The binder, an antibody Fv, covers a stretch of strands, loops and short helical turns on a bacterial cupin domain-containing protein. This surface mixes hydrophobic side chains with histidines and many acidic residues.

Target: MTGDRFDRVNINDAVRSPTCAHGGFGTIEFARLLDHDDVDGECNFVDLAVVPPGASIGRHRHGPDEEEYYLVLDGSGTMRRDGVEFRVRAGDLIRNAPRGEHALDNDGDTPIRLFVFEVRVTPAAAAQ

Starting antibody: VH: QVQLVQSGAEVKKPGSSVKVSCEASGVHIKYLIISWVRQAPGQGLEWMGGIVFYYGSANYAQKFQGRVTITADGLTSTVYMELSRLRSEDTAVYFCARLPRPLRILKKRRSIWGQGTMVTVSA VL: DIQMTQSPSSLSASVGDRVTITCRASQSISDYLNWYQQKPGKAPSLLIFSASILQSGVPSRFSGSGSGTDFTLTISSLQPEDFATYYCQQSYKLPYTFGQGTKVEIK

All structures here are predictions, and the binding outcomes are calculated from their interfaces rather than measured. H: and L: mark the antibody's heavy and light chains, each numbered sequentially; residues without a prefix belong to the target.

## H:Lys30

What happens on changing H: lysine 30 to asparagine, where the CDR-H1 lysine forms a salt bridge with Glu66? Predicted affinity is far lower. No reliable binding arrangement emerges, probably because short, neutral asparagine cannot replace the charge pairing.

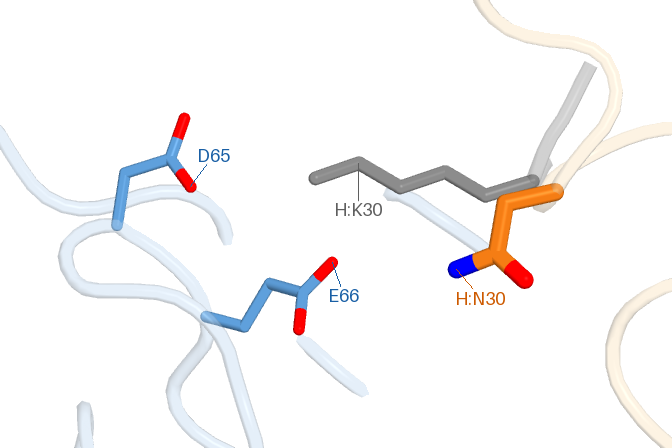
H: lysine 30 to asparagine near Asp65 and Glu66, with the old side chain gray, the new one orange and target residues blue. Each close-up shows one of several predicted models, with close polar atoms joined by dashes; a bond that most other predictions lack is treated as absent in the text.

## H:Lys107

In CDR-H3, H:Lys107 only grazes Met1, so how does H: lysine 107 to threonine fare? The mutant is predicted to bind more tightly and becomes the running best. Threonine rests against Asp38, and H:Tyr54 gains contact with His62. A compact side chain may settle the loop better.

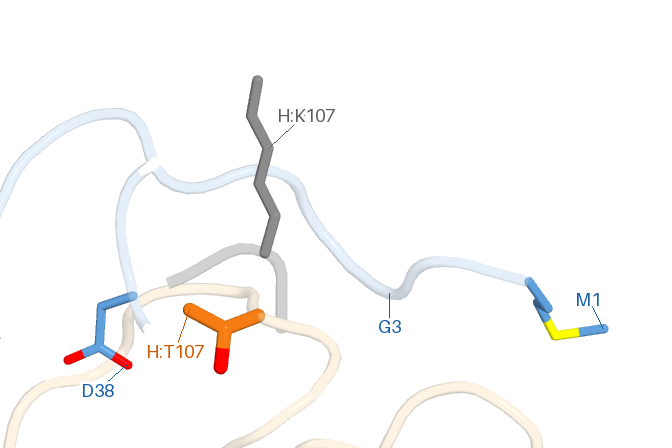
H: lysine 107 to threonine, with Met1, Gly3 and Asp38.

## H:Leu106

What about H: leucine 106 to valine, at a CDR-H3 position currently without lasting target contact? The calculation disfavors it. Valine merely brushes Phe6, and the contacts leave the loss unexplained.

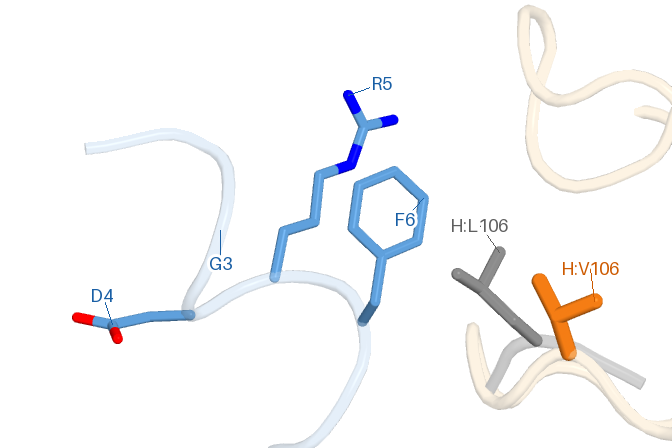
H: leucine 106 to valine, with Arg5 and Phe6.

## H:Tyr54 and L:Tyr96

H:Tyr54 in CDR-H2 lies against Phe45 and His62 and hydrogen-bonds to Glu68 and, through backbone, to His22; L:Tyr96 in CDR-L3 has no regular contact. What follows from H: tyrosine 54 to leucine with L: tyrosine 96 to phenylalanine? Binding is predicted to be much weaker, and no dependable complex forms. Losing the ring and hydroxyl at H:54 is the likelier cause, though neither mutation is tested alone.

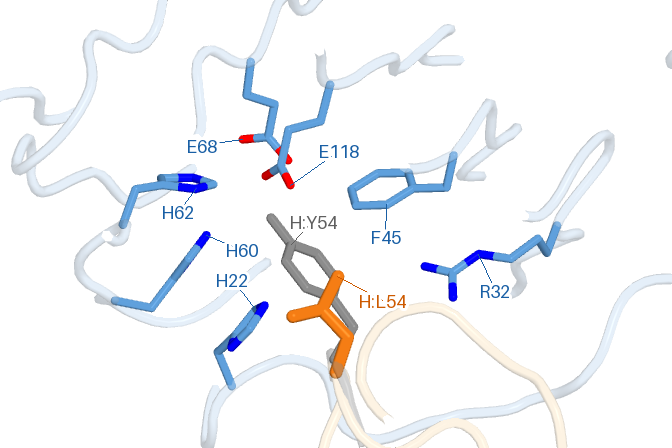
H: tyrosine 54 to leucine, with His22, Phe45, His62 and Glu68.

## H:Leu103 and H:Ile105

These CDR-H3 residues both touch Val9, with the leucine also meeting Leu33 and the isoleucine Leu34. How does H: leucine 103 to glutamine with H: isoleucine 105 to tyrosine compare? Predicted affinity is higher, and both are carried forward. Glutamine keeps leucine's contacts while tyrosine leans on Arg8. More polar side chains may suit this patch, but this mutant cannot separate their effects.

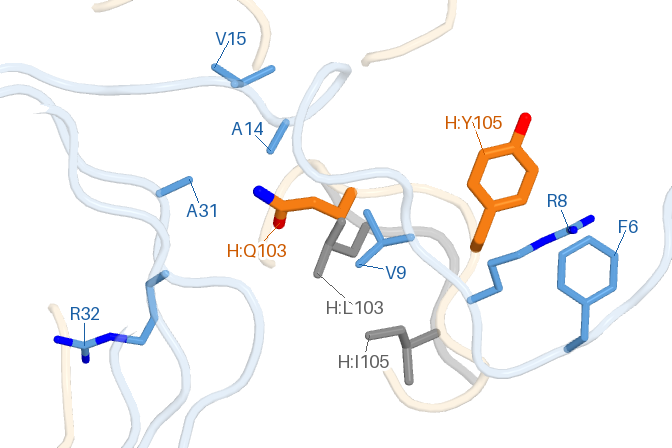
H: leucine 103 to glutamine and H: isoleucine 105 to tyrosine, with Arg8 and Val9.

## L:Ser91

L:Ser91 in CDR-L3 just reaches Val15; what does L: serine 91 to tyrosine do? The prediction hardly moves, so serine stays. Tyrosine finds no lasting partner, and gains elsewhere, including L:Tyr92 against Val15, may offset lost CDR-H3 contacts with Arg8 and Val9.

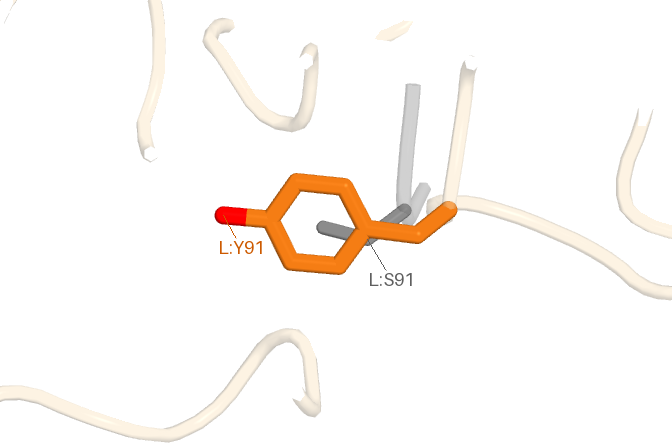
L: serine 91 to tyrosine, with no target residue close enough to draw.

## H:Thr107

With H:Thr107 now lacking a consistent partner, how does H: threonine 107 to tyrosine fare? Predicted affinity is about the same, and threonine remains. Tyrosine meets Asp7, adding a backbone hydrogen bond, but H:Tyr105 leaves Arg8. Small size evidently is not essential here.

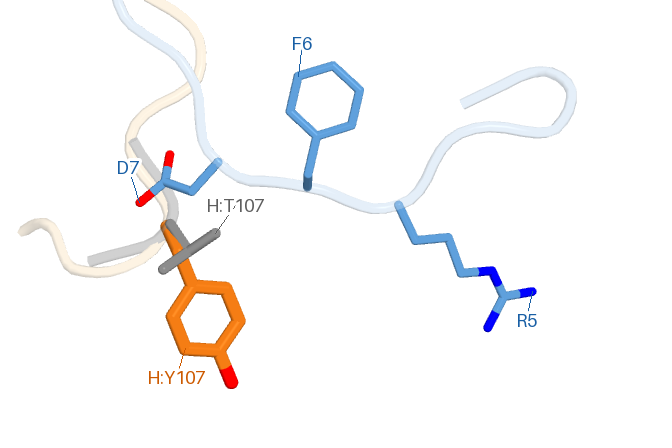
H: threonine 107 to tyrosine, with Arg5, Phe6 and Asp7.

## H:Tyr105

What comes of H: tyrosine 105 to tryptophan, replacing the ring against Arg8? The calculation has no preference, and tyrosine stays. Tryptophan covers Asp7, Val9 and Leu34 and hydrogen-bonds to the Leu33 backbone, apparently an even trade.

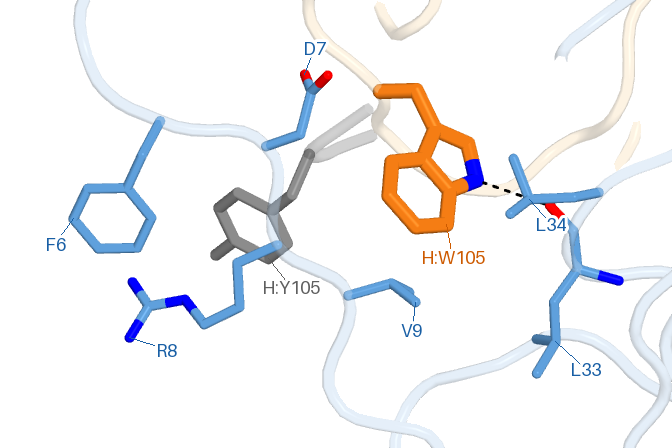
H: tyrosine 105 to tryptophan, with Asp7, Arg8, Val9, Leu33 and Leu34.

## H:Tyr105 again

And H: tyrosine 105 to isoleucine, restoring the original residue at this Arg8 contact? Predicted binding is essentially unchanged, so tyrosine is retained. Isoleucine sits against Val9, Leu33 and Leu34. The position seems permissive, which points to H:Gln103 as the source of the earlier gain.

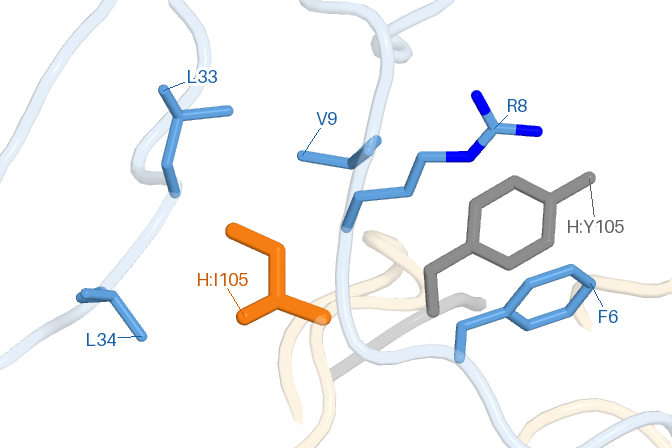
H: tyrosine 105 to isoleucine, with Arg8, Val9, Leu33 and Leu34.

## H:Tyr55

H:Tyr55 in CDR-H2 lies across Thr19, Ala21 and Phe30, hydrogen-bonds to Asp47 and pairs backbones with His22. What does H: tyrosine 55 to glutamate do? It is strongly disfavored by the calculation. Glutamate only hydrogen-bonds to His22, and H:Tyr54 loses its hold on His22 and Phe45. Replacing the ring with a negative charge near Asp47 probably dislodges the loop.

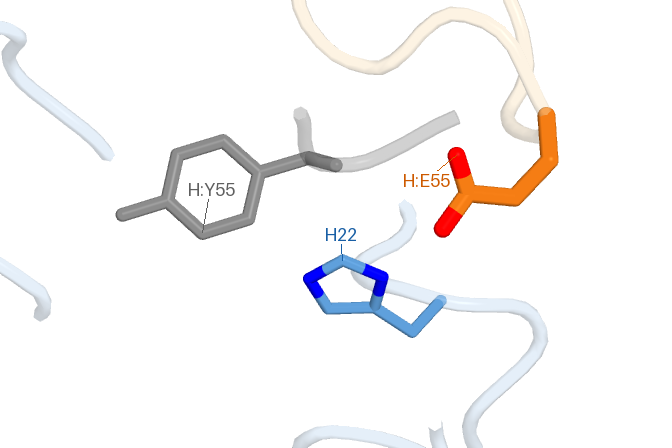
H: tyrosine 55 to glutamate near His22, with the old binder laid onto the new pose.

## H:Tyr31

In CDR-H1, H:Tyr31 hydrogen-bonds to Asn44 and Glu66; what is the effect of H: tyrosine 31 to leucine? Tighter binding is predicted, making this mutant the running best. Leucine nestles against His36 and Asn44. Elsewhere, H:Arg101 and H:Gln103 gain hydrogen bonds to the Leu33 and Val15 backbones, while some salt bridges to Asp37 and Asp38 disappear. The smaller residue may let the antibody seat differently.

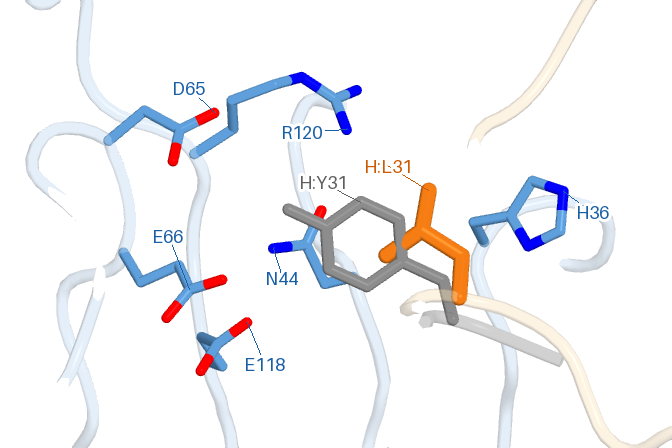
H: tyrosine 31 to leucine, with His36, Asn44 and Glu66.

## H:Tyr54 and H:Gly56

H:Tyr54 engages His22, Phe45 and Glu68, while H:Gly56 has no regular partner. What about H: tyrosine 54 to histidine with H: glycine 56 to aspartate? Predicted affinity holds level, and neither is adopted. Histidine reproduces tyrosine's contacts, suggesting that another polar ring can serve; aspartate only skims Cys20 and His22.

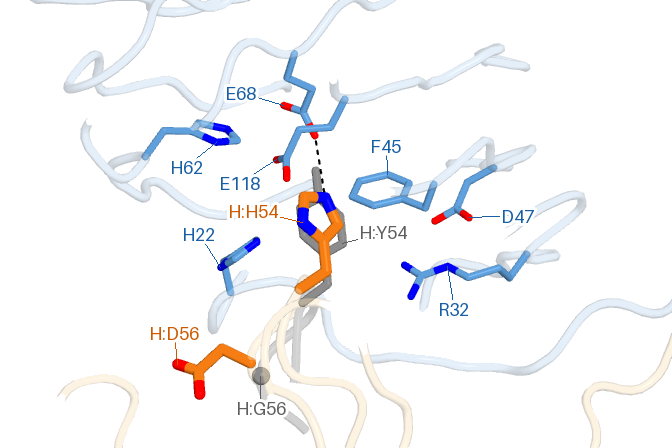
H: tyrosine 54 to histidine and H: glycine 56 to aspartate, with His22, Phe45 and Glu68.

## H:Tyr54 and H:Gln103

H:Gln103 now touches Ala14 and hydrogen-bonds to the Val15 backbone. What if H: tyrosine 54 to histidine, at the same contacts, accompanies H: glutamine 103 to tyrosine? This mutant is predicted to bind more weakly. Histidine again preserves its partners, so suspicion falls on H:Tyr103. Yet that residue keeps glutamine's contacts and adds Val9 and Leu33, leaving no obvious explanation.

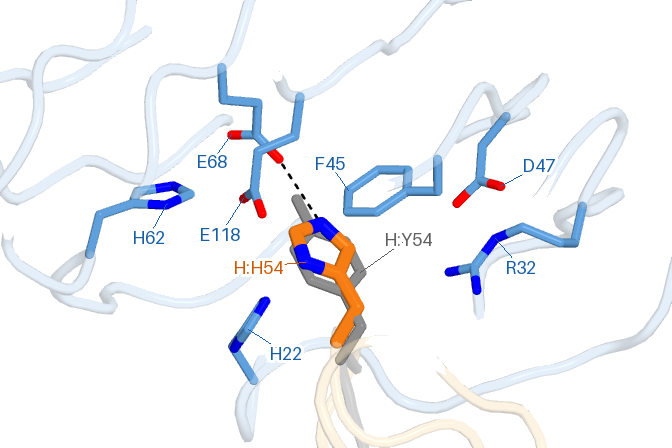
H: tyrosine 54 to histidine, with His22, Phe45 and Glu68.

## H:Leu31 and H:Leu32

H:Leu31 touches His36 and Asn44, and H:Leu32 grazes His36. How does H: leucine 31 to tyrosine with H: leucine 32 to glutamine compare? The calculation rates it about equal, so both leucines stay. Tyrosine hydrogen-bonds to Asn44, Glu66 and Glu118, and glutamine makes no lasting contact. Lost salt bridges, H:Lys30 to Asp65 and H:Arg98 to Asp35, may cancel the gains.

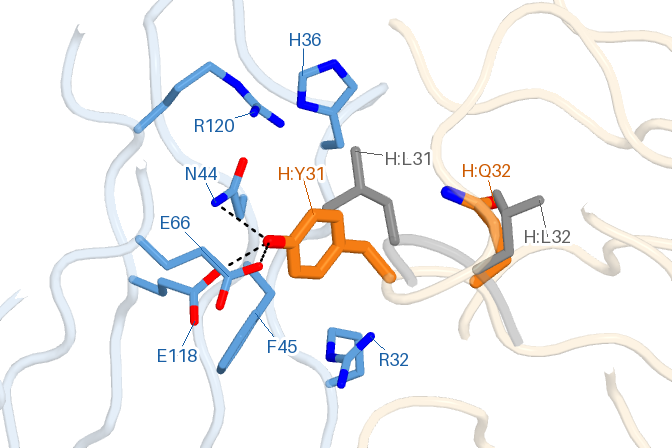
H: leucine 31 to tyrosine and H: leucine 32 to glutamine, with His36, Asn44, Glu66 and Glu118.

## H:Leu31 and H:Arg101

H:Arg101 in CDR-H3 contacts Arg32, Leu33 and Asp35 and forms a salt bridge with Asp38. What results from H: arginine 101 to proline with H: leucine 31 to tyrosine, beside His36 and Asn44? Predicted affinity is little changed, and the running best stands. Tyrosine keeps both neighbors, while proline scarcely reaches the target. New salt bridges, H:Arg98 to Asp38 and H:Arg110 to Asp37, may compensate.

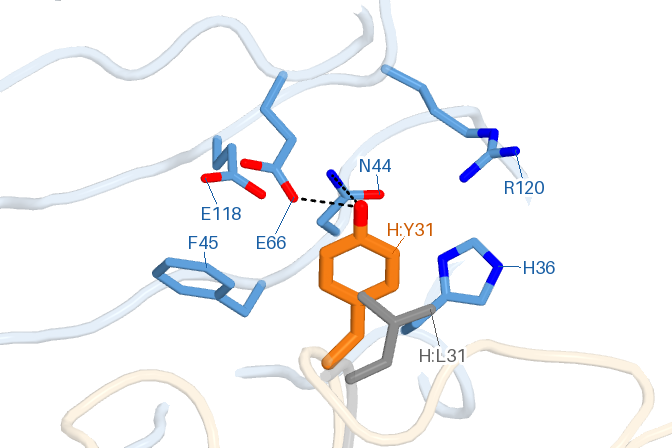
H: leucine 31 to tyrosine, with His36 and Asn44.

## H:Leu31 and H:Ala58

What if H: leucine 31 to tyrosine, again beside His36 and Asn44, joins H: alanine 58 to threonine, at a position without steady contact? Predicted affinity drops sharply. Tyrosine hydrogen-bonds to Asn44 and threonine finds no partner, while H:Ser57 loses its hydrogen bond to the Cys20 backbone. Since H:Tyr31 is tolerated in other mutants, threonine may be distorting CDR-H2, though it is not tested alone.

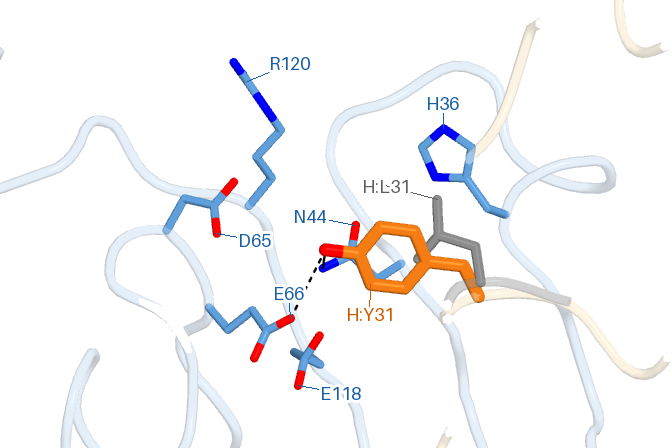
H: leucine 31 to tyrosine, with His36, Asn44 and Glu66.

## H:Gln103

What does H: glutamine 103 to leucine do to a residue engaging Ala14 and the Val15 backbone? Weaker binding is predicted, so glutamine stays. Leucine touches Val9, Ala14 and Leu33 but loses the hydrogen bond. Since tyrosine keeps that bond in a mutant that is also disfavored, glutamine's slim shape may matter alongside its polarity.

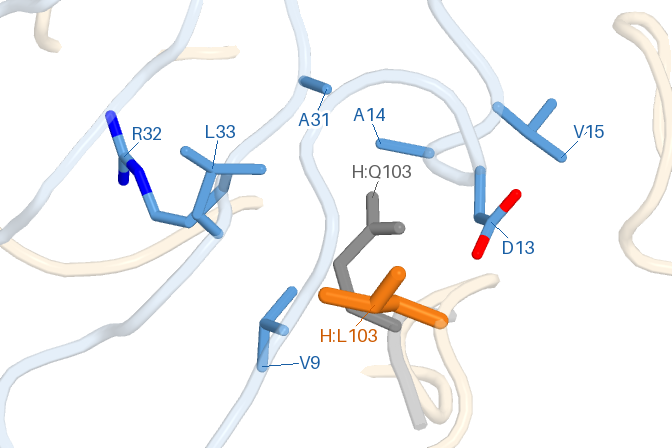
H: glutamine 103 to leucine, with Val9, Ala14, Val15 and Leu33.

## What the target wants

The best design overall carries H: tyrosine 31 to leucine, H: leucine 103 to glutamine, H: isoleucine 105 to tyrosine and H: lysine 107 to threonine. Its predicted affinity is far higher than the starting antibody's, and its interface is modelled with confidence.

Final antibody: VH: QVQLVQSGAEVKKPGSSVKVSCEASGVHIKLLIISWVRQAPGQGLEWMGGIVFYYGSANYAQKFQGRVTITADGLTSTVYMELSRLRSEDTAVYFCARLPRPQRYLTKRRSIWGQGTMVTVSA VL: DIQMTQSPSSLSASVGDRVTITCRASQSISDYLNWYQQKPGKAPSLLIFSASILQSGVPSRFSGSGSGTDFTLTISSLQPEDFATYYCQQSYKLPYTFGQGTKVEIK

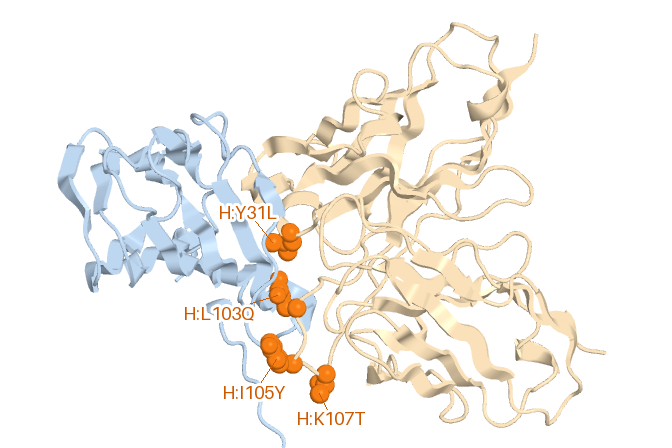
The final complex, with the target pale blue, the binder pale orange and side chains that differ from the start as orange spheres.

The predictions favor lysine's positive charge at H:30, facing Asp65 and Glu66, and polar rings in CDR-H2: tyrosine or histidine at H:54 against Phe45 and Glu68, and tyrosine at H:55 over Phe30. Arginines at H:98 and H:101 meet the acidic Asp35, Asp37 and Asp38 patch, though H:Arg101 appears replaceable.

They also favor glutamine at H:103 near the Val15 backbone, leucine over valine at H:106, and threonine over lysine at H:107. Leucine suits H:31, although tyrosine matches it in some combinations, and H:105 accepts aromatic or aliphatic residues.

The calculations argue against asparagine at H:30, glutamate at H:55 and leucine at H:103 and, less certainly, against leucine at H:54, threonine at H:58 and tyrosine at H:103. Extra contacts alone do not reliably raise predicted affinity.